A binder for this site on a PadR-like transcriptional regulator from Clostridium has to meet two kinds of surface at once. Tyrosine, methionine and proline offer nonpolar contact, while a neighbouring run of lysine and arginine presents positive charges on long, flexible chains.

Target sequence: MSIKDFIPMSETAYYILLSLTEERHGYAVMQYVSKLTNERINLGPGTLYGTLSKLEKTDLVMITKQENKRKYYKITEQGEEVLEAEIQRIEELYTNGREVFSNGRK

Starting minibinder, 81 residues: GLSEVLPPEARKFVEKFMKNGQSNRDKVLRELVKEIGKESAIEFLQSIIDVLEKALSQKPDEEIKKAAEALKEARDKLINQ

Co-folded model of the target and the binder:
Amino acid sequence: MSIKDFIPMSETAYYILLSLTEERHGYAVMQYVSKLTNERINLGPGTLYGTLSKLEKTDLVMITKQENKRKYYKITEQGEEVLEAEIQRIEELYTNGREVFSNGRK
Amino acid sequence: GLSEVLPPEARKFVEKFMKNGQSNRDKVLRELVKEIGKESAIEFLQSIIDVLEKALSQKPDEEIKKAAEALKEARDKLINQ
Repeated sequence: MSIKDFIPMSETAYYILLSLTEERHGYAVMQYVSKLTNERINLGPGTLYGTLSKLEKTDLVMITKQENKRKYYKITEQGEEVLEAEIQRIEELYTNGREVFSNGRK
Repeated sequence: GLSEVLPPEARKFVEKFMKNGQSNRDKVLRELVKEIGKESAIEFLQSIIDVLEKALSQKPDEEIKKAAEALKEARDKLINQ
């Protein structure tokens, strides 16, 4: 699959993938995303583990180990390429938005 | 209490799990397994147990103790299936 098949990402998938730039087990992803977004995004177990499964099946993350009944995940090289492409897409949205709707003076 | 040691969705799960006694626990456990699968359910329960036990090692708390004991029982049920 090409990078373009993975973008745009859902906000949930984006933050889960971002959190996995460091090796984490699933619950730690839940904690990290909640903290990073000041509790705006609070992942339930269904969304969390369903998204992790999809990211793993599409090779954007990999399982690095299993320890104490917990799987640990980390972003793959392909996942990094997708994440970078998504960040560039968001940057374009932000830049164009600010240019056209600058400081809310319209 | 639970609100001090758990992120919102984990706290919500534990509160639902502990509500209305033992019969509700079995129902909530079956719903979790249906939603995320047995292996993920064990992982989720184990992670919460670890957080609660760490909190208990730092300060006694009866609500946290009761939740940890109930969650361990649920985890063990899934492991033994």

All structures and outcomes here are computed rather than measured, with each swap's effect inferred from how a predicted interface scores.

The first design makes the swaps E43D/I79E. Binder E43, in helix 3, hydrogen-bonds to the backbone of target G26 and lies against Y49 and R70; binder I79, in helix 4, touches target K69. The pair ranks better and becomes the working design. D43 hydrogen-bonds to target Y49 and the K71 backbone, and E79 forms a salt bridge with K69. Either could explain the gain.

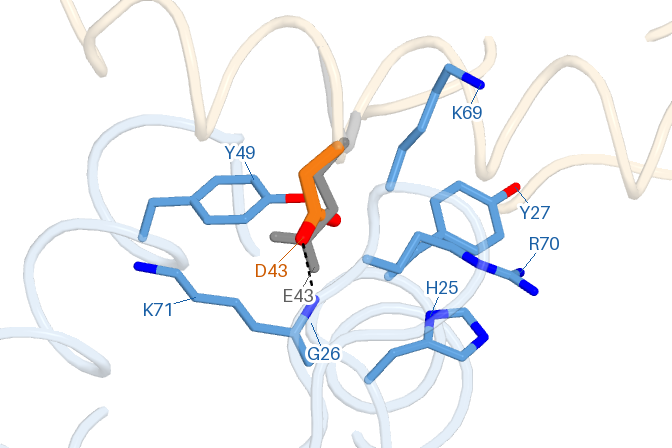
E43D near target G26, Y49, R70 and K71, with the old side chain gray, the new one orange and target residues blue. The close-ups each come from a single predicted structure, whose polar contacts are dashed; only those that persist from model to model count as bonds in the text.

D50I replaces a helix 3 aspartate that forms a salt bridge with target R70. The predicted effect is positive, and the swap is kept. I50 rests against R70, and binder Q46 gains a hydrogen bond to target N68. Covering the arginine's hydrocarbon stem may be worth more here than pairing with its charge.

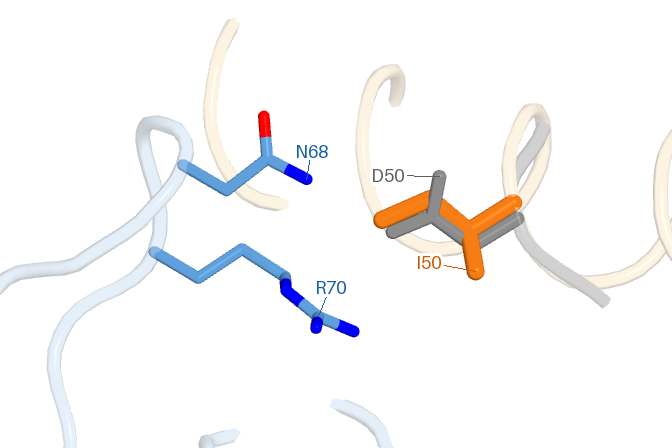
D50I beside target N68 and R70.

Binder F44, also in helix 3, sits against target Y27, P45 and Y49. With F44E, the design ranks far worse than the working design. The glutamate hydrogen-bonds to Y49 but loses the other partners, probably leaving a charge in a nonpolar hollow that the ring used to fill.

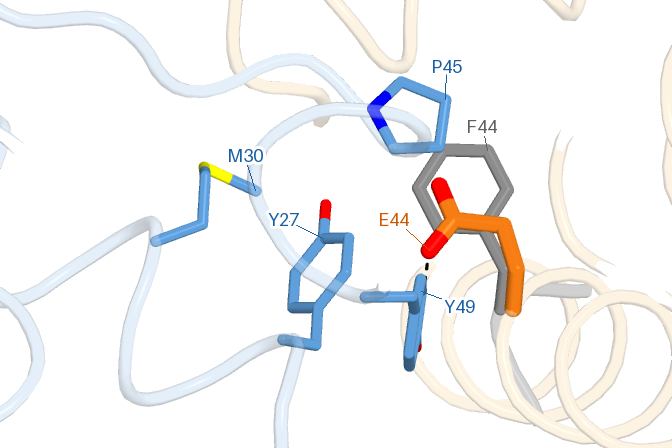
F44E among target Y27, M30, P45 and Y49.

One turn along, S47D changes a serine that touches target Y27. This is predicted to impair binding greatly. D47 gains hydrogen bonds to target H25 and the Y27 backbone, plus a salt bridge to R70, but binder D43 loses its bond to Y49. The cost of burying a carboxylate and disturbing its neighbours may outweigh the new bonds.

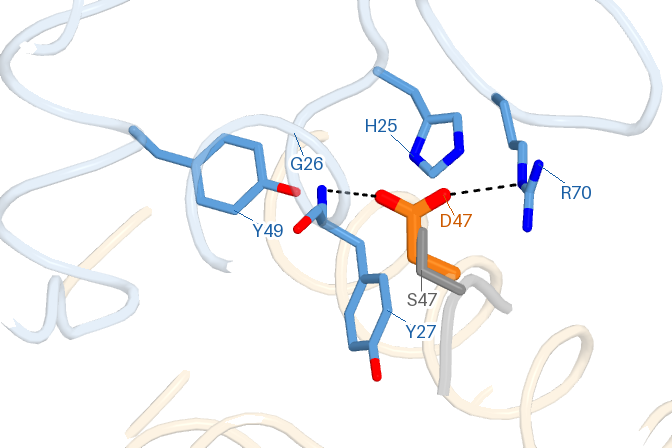
S47D with target H25, Y27 and R70.

Q46L swaps out the binder glutamine that hydrogen-bonds to target N68 and lies along K69 and R70. The result is inferior by the score. Leucine still touches N68 and R70 but cannot make the bond, and binder I50 loses contact with R70. The amide likely helps position this target loop.

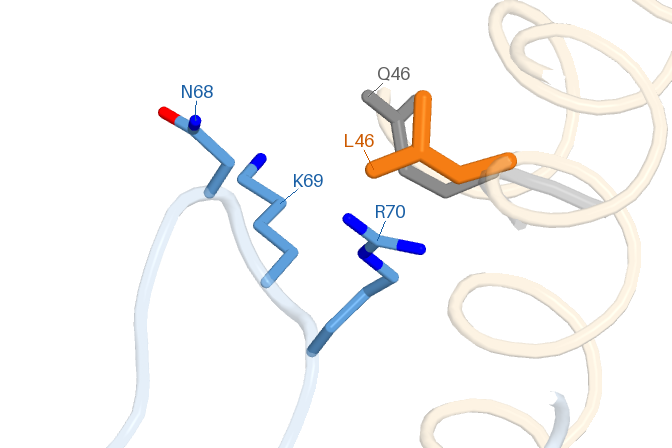
Q46L against target N68, K69 and R70.

R75K/E79I alters helix 4, where both binder residues touch target K69 and E79 pairs with its charge. The ranking hardly moves, so the working design stays. K75 has no lasting target contact and I79 only grazes K69, suggesting that this edge contributes little.

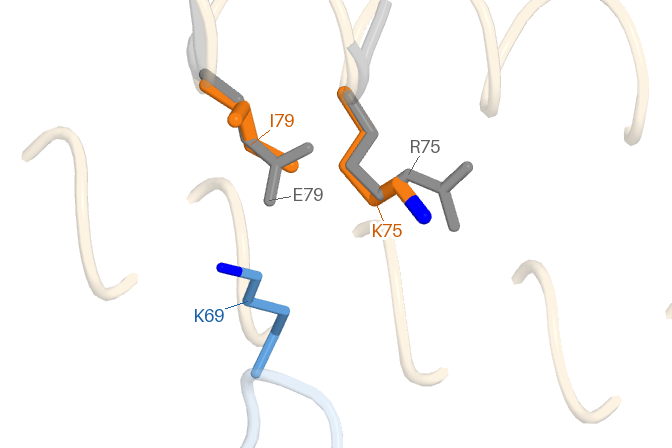
R75K/E79I near target K69.

I50A shortens the binder side chain resting on target R70. The predicted effect is negative. Alanine scarcely reaches the arginine, and the bond from binder Q46 to target N68 disappears. This fits the idea that isoleucine helps through its nonpolar bulk, beyond simply removing the original charge.

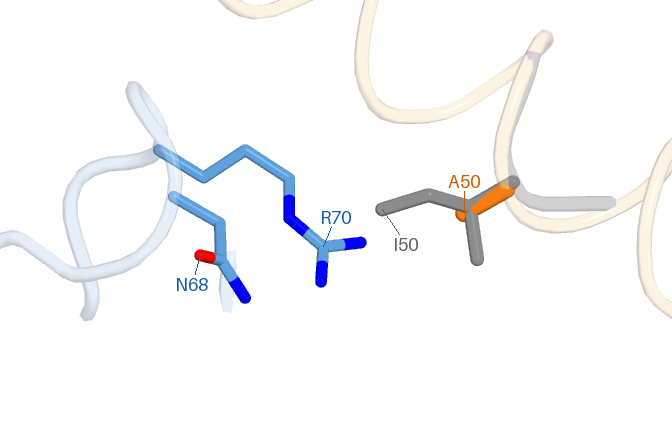
I50A beside target N68 and R70.

D43W puts tryptophan in place of the binder aspartate bonded to target Y49 and the K71 backbone. It ranks far worse. The ring contacts Y49, R70 and K71 but makes neither hydrogen bond, and the salt bridge from binder E39 to target K71 is lost. The space seems too tight and polar for it.

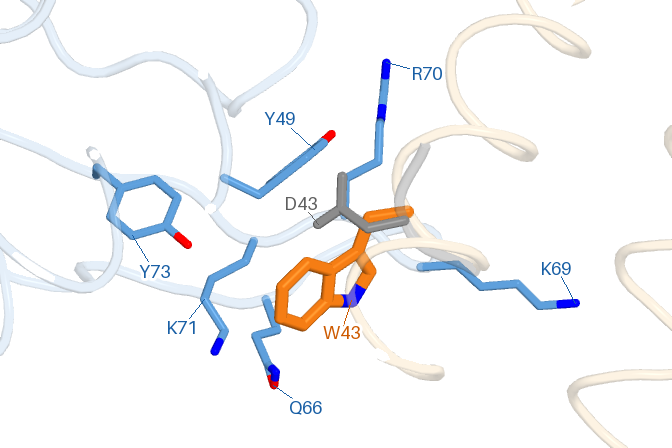
D43W among target Y49, R70 and K71.

In helix 2, E35A trims a glutamate that touches target G46. The score is essentially unchanged, and the swap is not carried forward. Alanine makes no consistent contact, so this peripheral interaction appears dispensable.

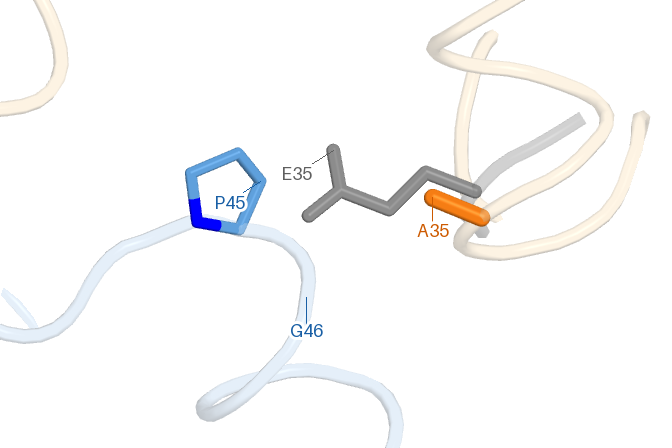
E35A near target P45 and G46.

E39D/I42V shortens two residues early in helix 3: E39, which forms a salt bridge with target K71, and I42, which leans on target K69. The design ranks about level with the working design, which is retained. D39 falls out of contact while V42 still reaches K69, so the salt bridge seems to matter little.

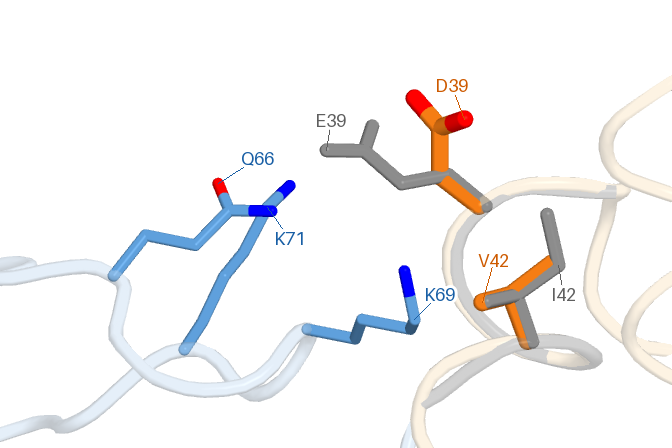
E39D/I42V with target Q66, K69 and K71.

I42D places an acid where the binder's isoleucine meets target K69. The swap is predicted to impair binding. No salt bridge forms, D42 only brushes the lysine, and binder Q46, R75 and E79 lose their packing against it. A nonpolar residue here, whether isoleucine or valine, probably supports the lysine's stem.

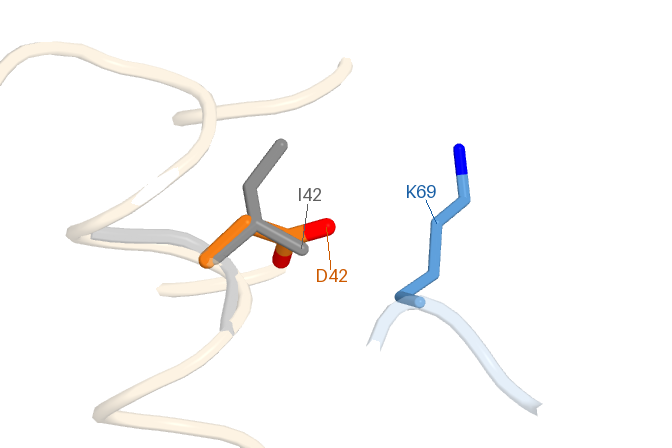
I42D beside target K69.

P7V changes a proline that touches target Y27 from the loop before the binder's first helix. It is superior by the score and joins the working design. V7 hydrogen-bonds through its backbone to Y27 and also reaches target M30 and Q31, although binder F44 no longer touches Y27. Valine has the backbone NH that proline lacks, which, with the wider contact, may explain the gain.

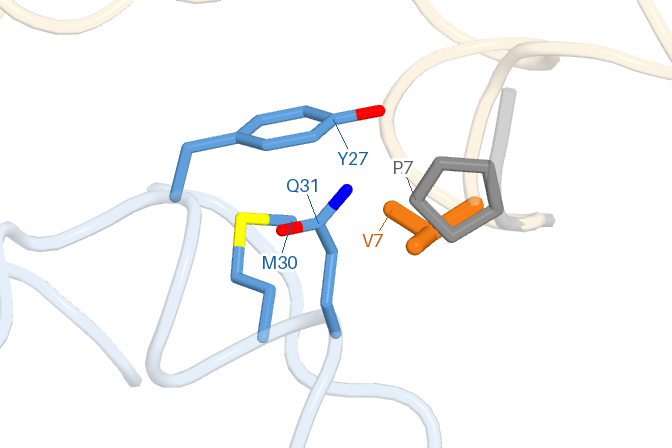
P7V against target Y27, M30 and Q31.

E79I, now alone, restores the starting residue where binder E79 forms its salt bridge with target K69. The predicted effect is neutral, and E79 stays. Isoleucine touches the lysine without any charge pairing, which points to E43D as the likelier source of the first design's gain.

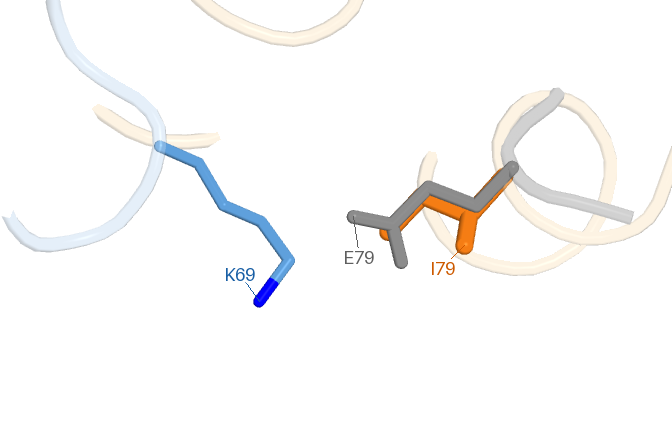
E79I near target K69.

E9S/D43N changes binder E9, which lies over target N42, L43 and G44 from helix 1, and binder D43, with its bonds to target Y49 and the K71 backbone. The pair ranks worse. S9 trades its packing for a hydrogen bond to the L43 backbone, while N43 stays against Y49 and R70 but loses the aspartate's bonds. Either swap could be responsible.

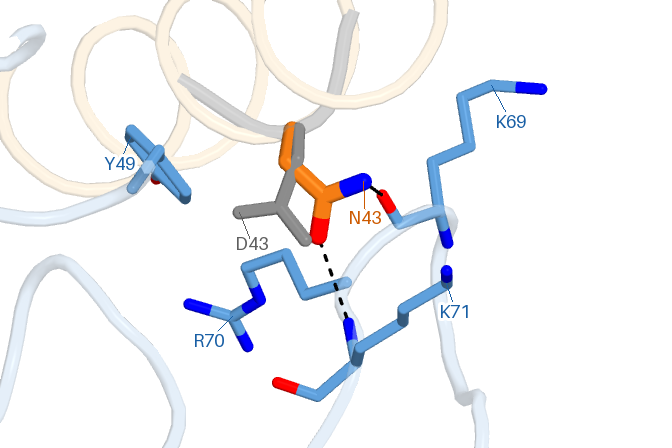
D43N among target Y49, R70 and K71.

D43S changes only that binder aspartate, anchored to target Y49 and K71. The predicted effect is negative. Serine makes only glancing contacts, and the backbone hydrogen bond from binder F44 to target Y49 goes, as it does with tryptophan and asparagine. Given the earlier glutamate as well, the position appears to need both aspartate's charge and its particular reach.

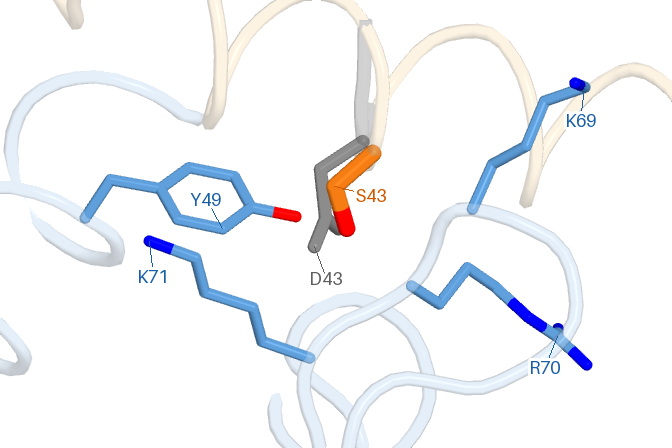
D43S with target Y49, K69, R70 and K71.

V7I/F44A enlarges binder V7, which meets target Y27, M30 and Q31, and truncates binder F44, now lying against target M30, P45 and Y49. The design is far inferior by the score. I7 keeps the backbone bond and loses Q31, whereas A44 touches only Y49, and binder L32 and I36 come away from target P45. Loss of the ring is the likelier cause, given F44E, though the swaps are not separated.

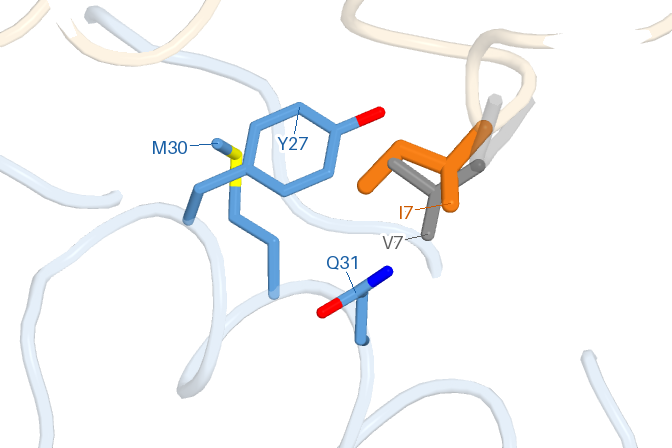
V7I against target Y27, M30 and Q31.

The best design overall carries P7V/E43D/D50I/I79E. It ranks far better than the start, and its interface is predicted with confidence.

Final sequence: GLSEVLVPEARKFVEKFMKNGQSNRDKVLRELVKEIGKESAIDFLQSIIIVLEKALSQKPDEEIKKAAEALKEARDKLENQ

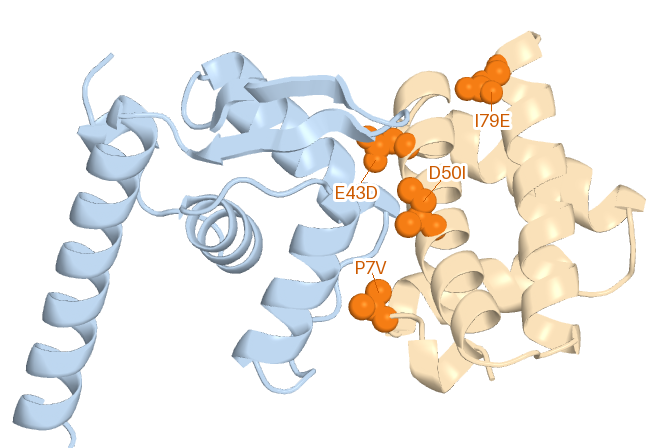
The final complex, with the target pale blue, the binder pale orange and side chains that differ from the start as orange spheres.

The predictions favor a binder whose helix 3 carries the interface. That means a large nonpolar ring at 44 against target M30, P45 and Y49, and an aspartate at 43 bonded to target Y49 and the K71 backbone. Along the target's N68 to R70 stretch, they favor a hydrogen-bonding glutamine at binder position 46 and branched nonpolar side chains at 42 and 50. Over target Y27, a small neutral serine suits binder position 47, and valine with its free backbone NH suits position 7.

Binder positions 35, 39, 75 and 79 tolerate the swaps tried. The changes to avoid are acids at 42, 44, 47 or 50, a bulky ring at 43, and shrinking 43, 50 or probably 44. Although the site is positively charged, its salt bridges appear to count for less than close packing and well-placed hydrogen bonds.